User: What chemical problem does this site pose for a binder?

Expert: The target is a DUF2249 domain-containing protein from an Alphaproteobacteria bacterium. Its site combines a largely nonpolar helical face, bordered by glutamates, with an exposed strand edge. A binder has to cover the greasy surface, accommodate the acids and supply hydrogen-bond partners to the strand's backbone. All structures and binding outcomes here come from a model, and none is measured.

User: The binder is a nanobody, and these are the sequences.

Target: MTIEAQISTGEDGRPRINTIGMEPPGPFVAIMGWIEANPDATEVIVSLERDPVYLFPELNEIDWDWDYLNEAPGNIELHLKRLSA

Starting nanobody: DVQLVESGGGSVQAGGSLRLSCAASGKLSDIFMMGWFRQAPGKEREGVAAGFVRYSGTYYADSVKGRFTVSLDNAENTVYLQMNSLKPEDTALYYCAAITVRVTVTSVVITPDYWGQGTQVTVSS

This is the structural model for those sequences.
């Protein structure tokens, strides 16, 4: 099973991960994979279909925080941010 | 390269338990997740359970939630699958896999690049 999520750079220069259309655990795995592969990154915008309840405990564990930019079902957007060390 | 060696398969009656082990060796620094897949005769290989190497999160297929537990022992480079309340439909060849992550300009890709030989699990009614 290969999981692949699309990445882009927004007009604001921020990285973006699009997981819409992916079945669980695809979005969760893709987001965590991106963070691990980008150790210098401090933020990312993520698009999701479902509220990612399993993601938030893992983000806490690695000192990342989140804000909702959009909460509409089927088109959730999160702004993920690395907390300063 | 990474080498994976499974053990612990066998035959049990329905309701029984088995514990699978997978010892990993080689260049392990690039491994993102480790987990278990299975393939029954005439069916496609499917994901069963997996865990992150450096985080505490785990994933389970809906058909095994509450019955199977995946765990990783980083000191021994070993991943385990505890299988309880086994059913005949759990009969399959079980594979250990090591899963890597790669980021390109346009995508993040997570792939089970390394596989063990498989260990047979047979559950009789």
């Amino acid at each position: 099973m290969t999981i692949e999520a699309q990445i882009s750079t927004g007009e604001d220069g921020r990285p973006r991960i699009n997981t819409i259309g992916m079945e669980p655990p695809g979005p969760f795995v893709a987001i965590m994979g991106w963070i691990e592969a980008n150790p210098d990154a401090t933020e990312v915008i993520v698009s999701l279909e479902r509220d990612p309840v399993y993601l938030f405990p893992e983000l806490n564990e690695i000192d990342w925080d989140w804000d909702y930019l959009n909460e509409a079902p089927g088109n959730i957007e999160l702004h993920l941010k690395r907390l300063s060390a | 390269d990474v080498q994976l060696v499974e053990s612990g398969g066998g035959s049990v009656q329905a309701g029984g338990s088995l514990r699978l082990s997978c010892a990993a060796s080689g260049k392990l620094s690039d491994i993102f997740m480790m987990g278990w897949f299975r393939q029954a005769p005439g069916k496609e290989r499917e994901g069963v359970a997996a865990g992150f190497v450096r985080y505490s999160g785990t994933y389970y297929a809906d058909s095994v939630k509450g019955r199977f537990t995946v765990s990783l022992d980083n000191a021994e480079n070993t991943v385990y699958l505890q299988m309880n309340s086994l059913k005949p439909e759990d009969t399959a060849l079980y594979y250990c896999a090591a899963i890597t992550v790669r980021v390109t300009v346009t995508s993040v890709v997570i792939t089970p690049d390394y596989w063990g030989q498989g260990t047979q699990v047979t559950v009789s009614s």

How do they meet?

Expert: Numbering runs sequentially along each chain, with no antibody scheme. In the nanobody's CDR3, T106, V108 and I110 pair backbone to backbone with target I7, A5 and I3. CDR1 and CDR2 cover the helical face around target F28, V29 and M32. Each mutant is compared with the best design so far, initially this one.

User: What does V101I do?

Expert: Computed binding goes down. In CDR3, V101 rests against target G33 and A37, whereas isoleucine keeps only G33. Binder S107 also loses its hydrogen bond to target E4, and V108 and I110 lose contact with target A5 and A30. The extra carbon may fit poorly against the helix and unsettle the loop.

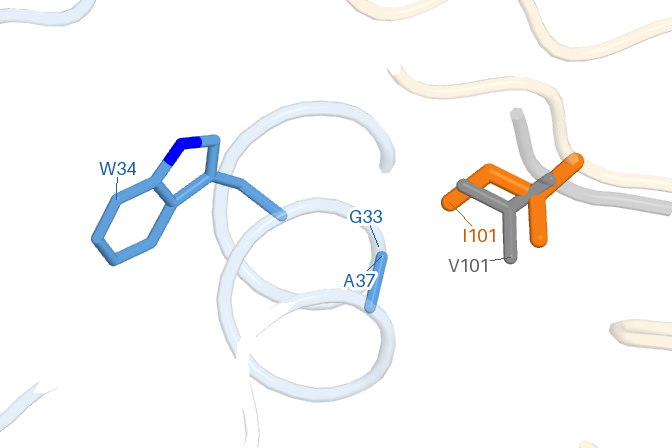
V101I beside target G33, W34 and A37, with the old side chain gray, the new one orange and target residues blue. In every panel, a dashed line is a polar contact in that particular model; the text follows the consensus of the predictions, so the two can differ.

User: And G57Q, in CDR2?

Expert: The predicted effect is neutral. Glycine's backbone hydrogen bond to target E58 gives way to glutamine lying against target F28 and E58, while binder S56 loses a hydrogen bond to target E61. New packing may offset the lost polar contacts.

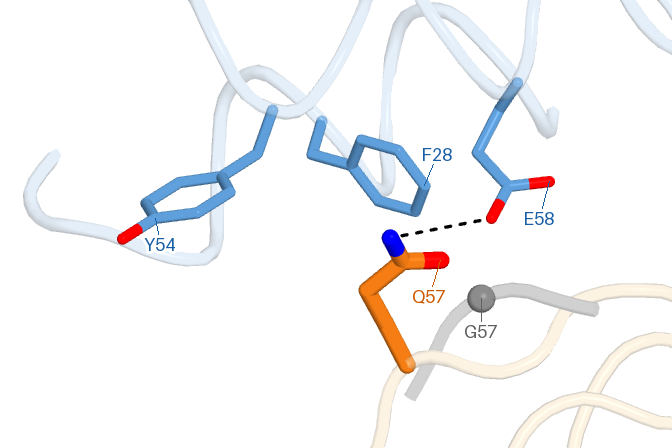
G57Q with target F28, Y54 and E58.

User: How does I99N fare?

Expert: It comes out behind in the prediction. I99, in CDR3, has no lasting target contact, and asparagine only grazes target M1. Binder M33, F52 and Y55 lose contact with target V29, M32 and I62, respectively, though F52 and Y55 find other partners. Isoleucine may support the loops from within, a role that suits a polar amide poorly.

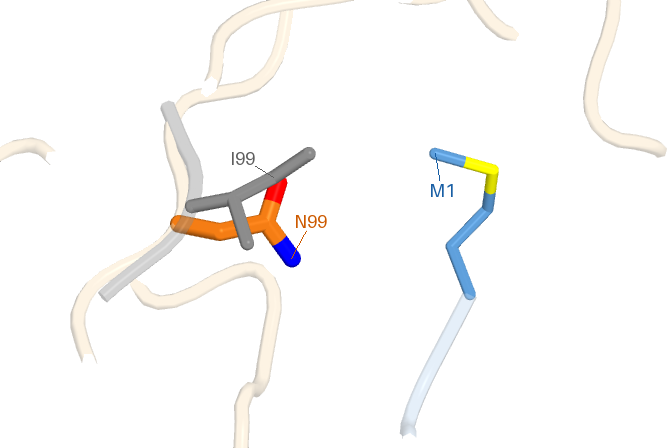
I99N near target M1.

User: What about S107N?

Expert: Computed binding holds steady. At this CDR3 position, serine and asparagine both touch and hydrogen-bond to target E4, so either small donor seems adequate.

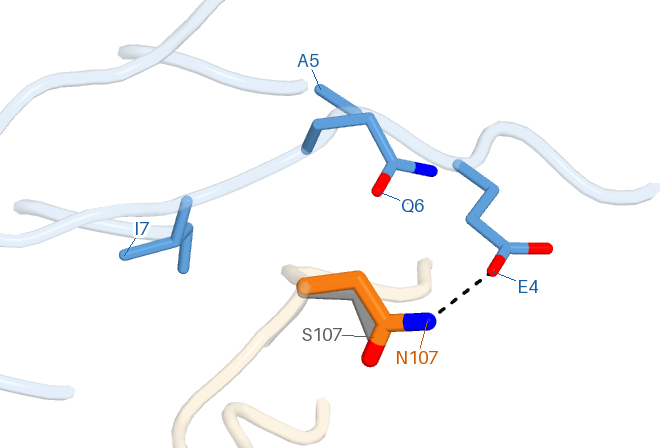
S107N alongside target E4, A5, Q6 and I7.

User: What happens with Y59W, in CDR2?

Expert: It comes out level. Tyrosine touches target P25, and the larger ring adds target P24, without predicted benefit. The three contacts that I99N loses vanish here too, so their loss alone cannot explain that mutant's decline.

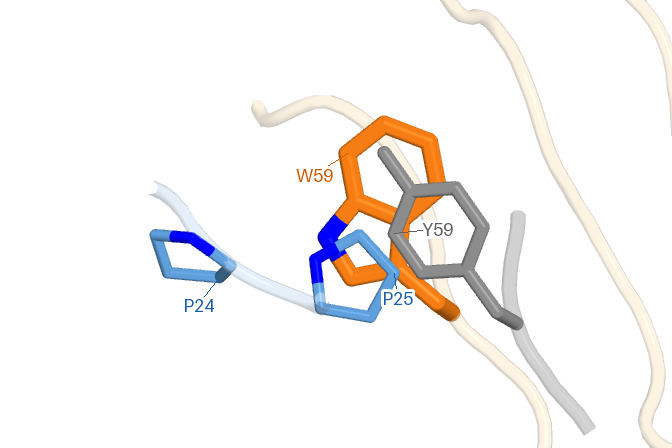
Y59W with target P24 and P25.

User: And V105A?

Expert: The prediction is essentially unchanged. Both valine and alanine merely brush target I7, suggesting that this CDR3 side chain contributes little.

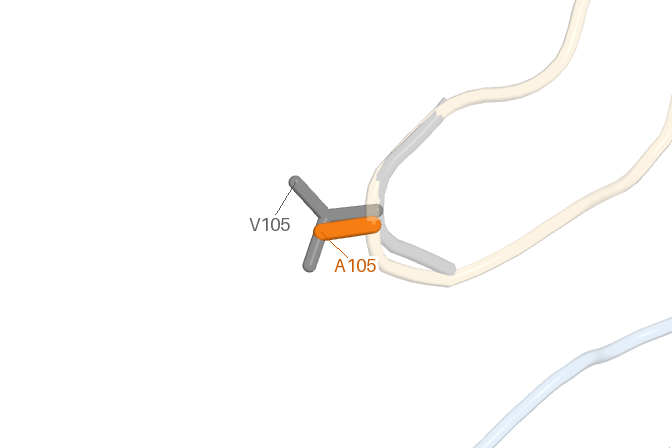
V105A, with no target residue close enough to be drawn.

User: What does R54S do in CDR2?

Expert: The predicted effect is neutral. Binder R54 forms a salt bridge with target E36, which serine hardly reaches. Exposed ion pairs compete with water, which may be why this one can go at no evident cost.

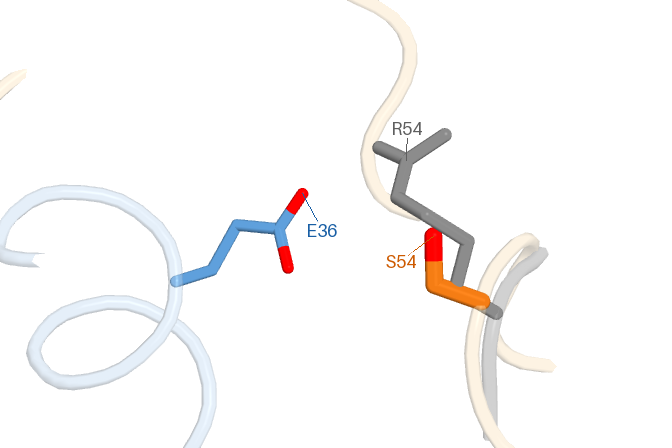
R54S and target E36.

User: How about T106S?

Expert: Computed binding stays where it is. The backbone hydrogen bond to target I7 persists, and it evidently does not need threonine's methyl group.

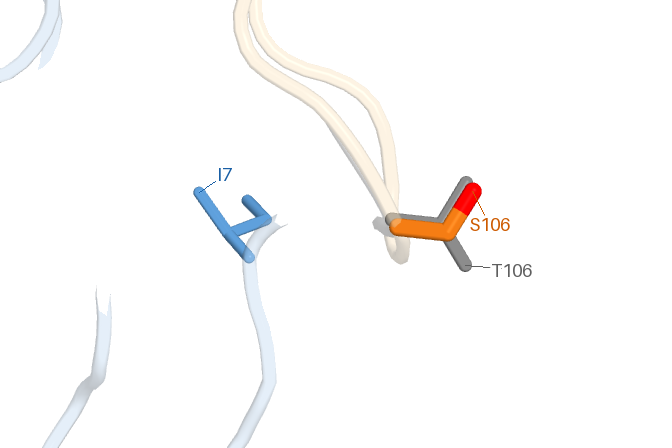
T106S next to target I7.

User: And T111S?

Expert: This mutant ties with the best design so far. Threonine, in CDR3, only skims target T2, while serine settles against it. Binder Y59 also reaches target F28, but the added contacts bring no predicted gain.

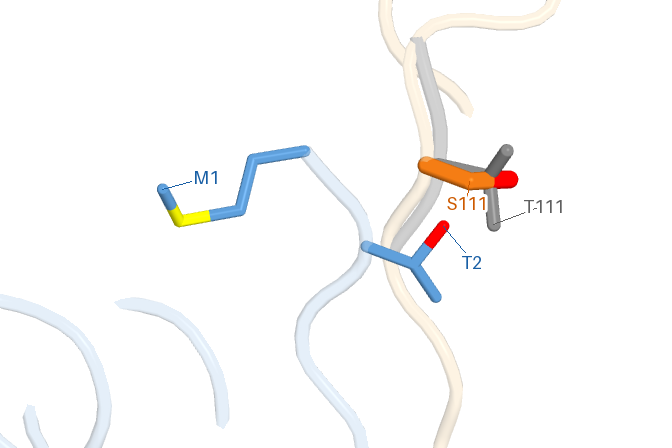
T111S with target M1 and T2.

User: What comes of V108I?

Expert: Computed binding is about the same. Valine sits between strand and helix, against target A5, I7 and W34. Isoleucine keeps the backbone bond to A5 and trades I7 for target G33, while binder T111 gains a hydrogen bond to target T2. A slightly larger hydrocarbon appears to fit.

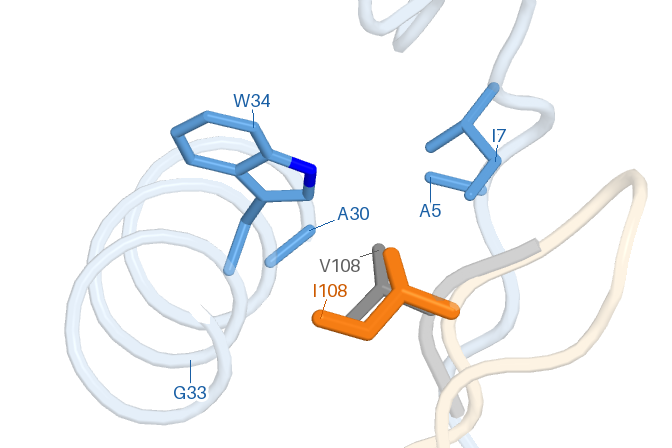
V108I among target A5, I7, A30, G33 and W34.

User: And V108R?

Expert: The predicted effect is strongly negative, and the nanobody shifts its pose. Valine's backbone bond to target A5 and its packing with A5, I7 and W34 all disappear, leaving arginine just grazing target Q6. A long, charged side chain probably cannot be buried in a nonpolar recess that accepts valine or isoleucine.

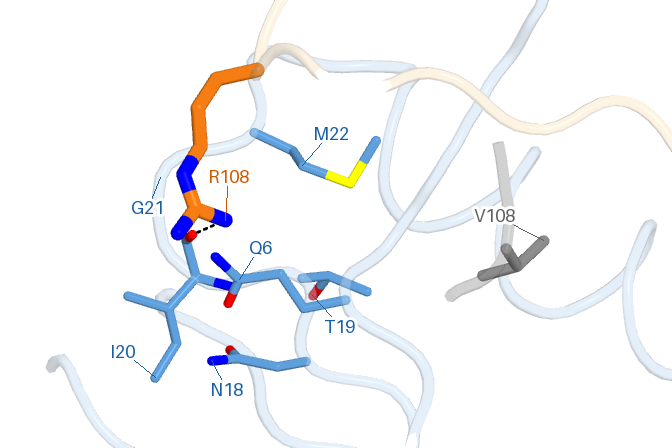
V108R, with the old binder laid onto the new pose, near target Q6 and N18 through M22.

User: What does V103L do?

Expert: Computed binding goes up, making this the best design so far. Valine and leucine both contact target A37 from CDR3. Elsewhere, binder Y59 gains target F28, and binder T111 touches and hydrogen-bonds to target T2. Similar gains appear in neutral mutants, so the contacts do not fully explain the result. Leucine's longer reach may fit the helix end better.

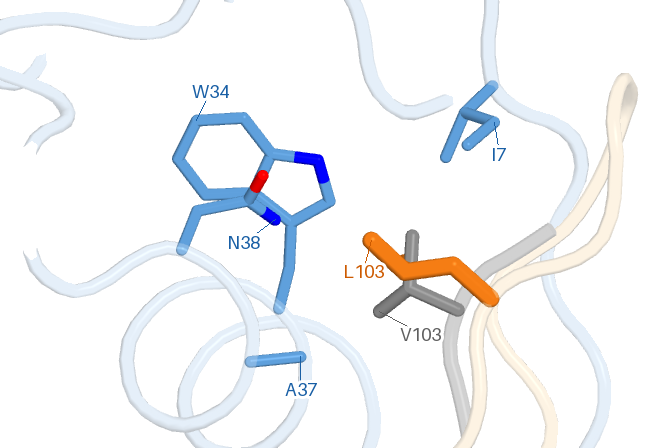
V103L with target I7, W34, A37 and N38.

User: With L103 carried forward, what about Y59R?

Expert: It comes out even in the prediction. Arginine keeps tyrosine's contacts with target P25 and F28 and adds target Y54, while binder S56 loses its hydrogen bonds to target E58 and gains one to target E61. Arginine's hydrocarbon stem may stand in for the ring.

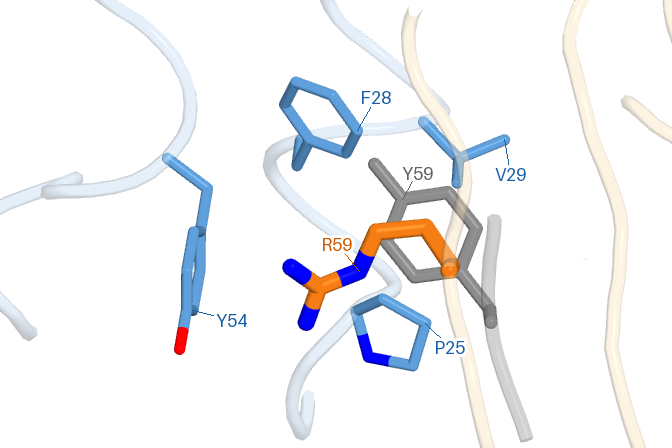
Y59R with target P25, F28, V29 and Y54.

User: And Y59F?

Expert: The predicted effect is positive, and this becomes the best design so far. Phenylalanine retains target P25 and F28 and also reaches V29, a contact that tyrosine, tryptophan and arginine all lack. Binder Y55 adds contact with target E58, although binder S56 loses its side-chain hydrogen bond there. A ring without a polar group plausibly nestles better into this greasy patch.

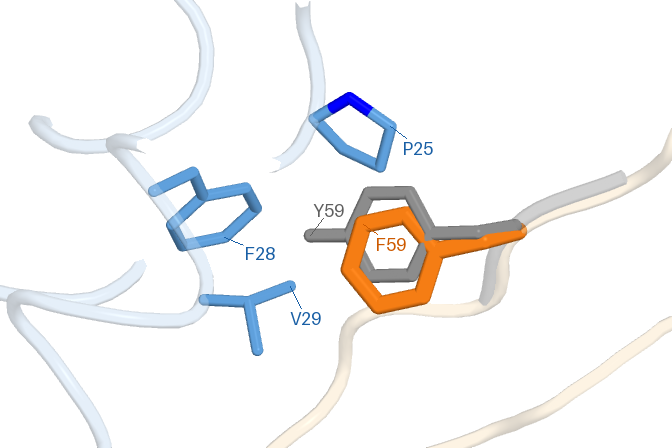
Y59F against target P25, F28 and V29.

User: On the design carrying V103L+Y59F, what does T111L do?

Expert: Computed binding hardly moves. Leucine still touches target T2 but cannot make threonine's hydrogen bond, which therefore seems dispensable.

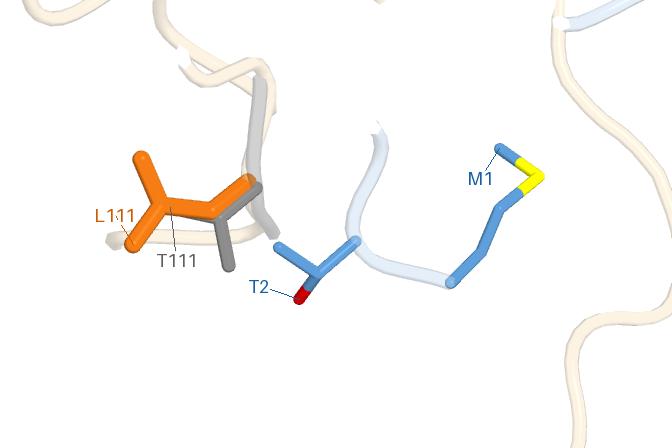
T111L beside target M1 and T2.

User: How does R54S fare on this background?

Expert: It comes out level again. The salt bridge to target E36 goes, and serine makes no lasting target contact, reinforcing the inference that this charge pair adds little.

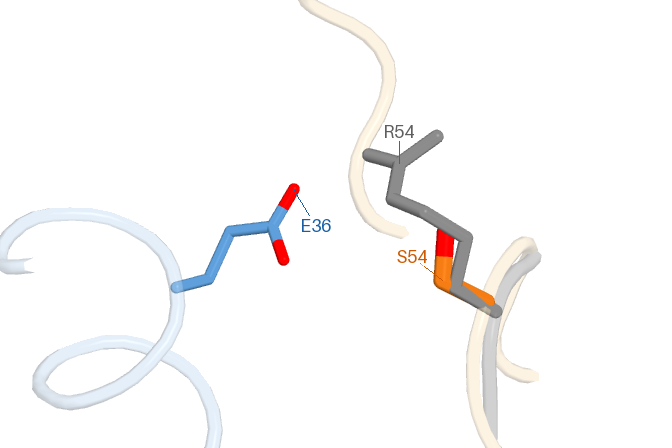
R54S near target E36.

User: And Y55F, in CDR2?

Expert: The predicted effect is neutral. Phenylalanine loses tyrosine's hydrogen bond to target E36 but still lies against target M32, E36, E58 and I62. The ring's packing seems to matter more than its hydroxyl.

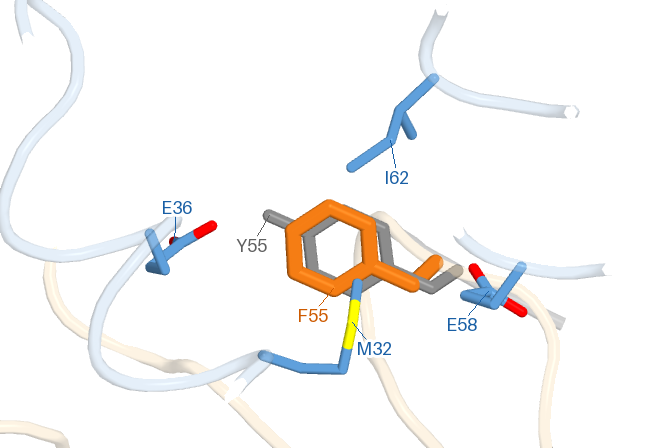
Y55F among target M32, E36, E58 and I62.

User: Which design is best overall?

Expert: The one carrying V103L+Y59F. It comes out far ahead of the starting nanobody in the prediction, and its interface is modelled with confidence.

Final nanobody: DVQLVESGGGSVQAGGSLRLSCAASGKLSDIFMMGWFRQAPGKEREGVAAGFVRYSGTFYADSVKGRFTVSLDNAENTVYLQMNSLKPEDTALYYCAAITVRLTVTSVVITPDYWGQGTQVTVSS

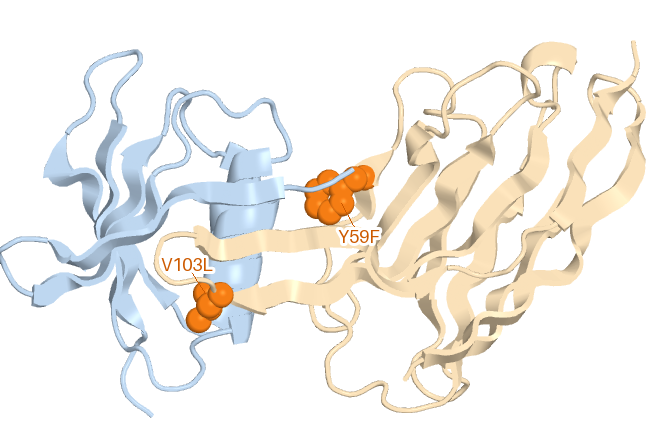
The whole final complex, with the target pale blue, the binder pale orange and the side chains that differ from the start as orange spheres.

User: What does this target want from a binder?

Expert: The predictions favor a CDR3 that pairs with the target's strand through binder positions 106, 108 and 110, combined with well-fitted nonpolar side chains over the helix. On the binder, that means valine or isoleucine at 108 against target A5 and W34, leucine at 103 against target A37, valine at 101 over target G33, and phenylalanine at 59 across target P25, F28 and V29. Binder F32, F52 and Y55 cover target M32, though only Y55 is varied, and phenylalanine serves as well there.

Polar side-chain contacts look more negotiable. Binder 54, 55 and 111 can each give up theirs singly at no clear predicted cost, and 107 accepts serine or asparagine. The predictions argue against extra bulk at 101, a polar replacement for isoleucine at 99 and, above all, a long, charged side chain in the nonpolar recess at 108.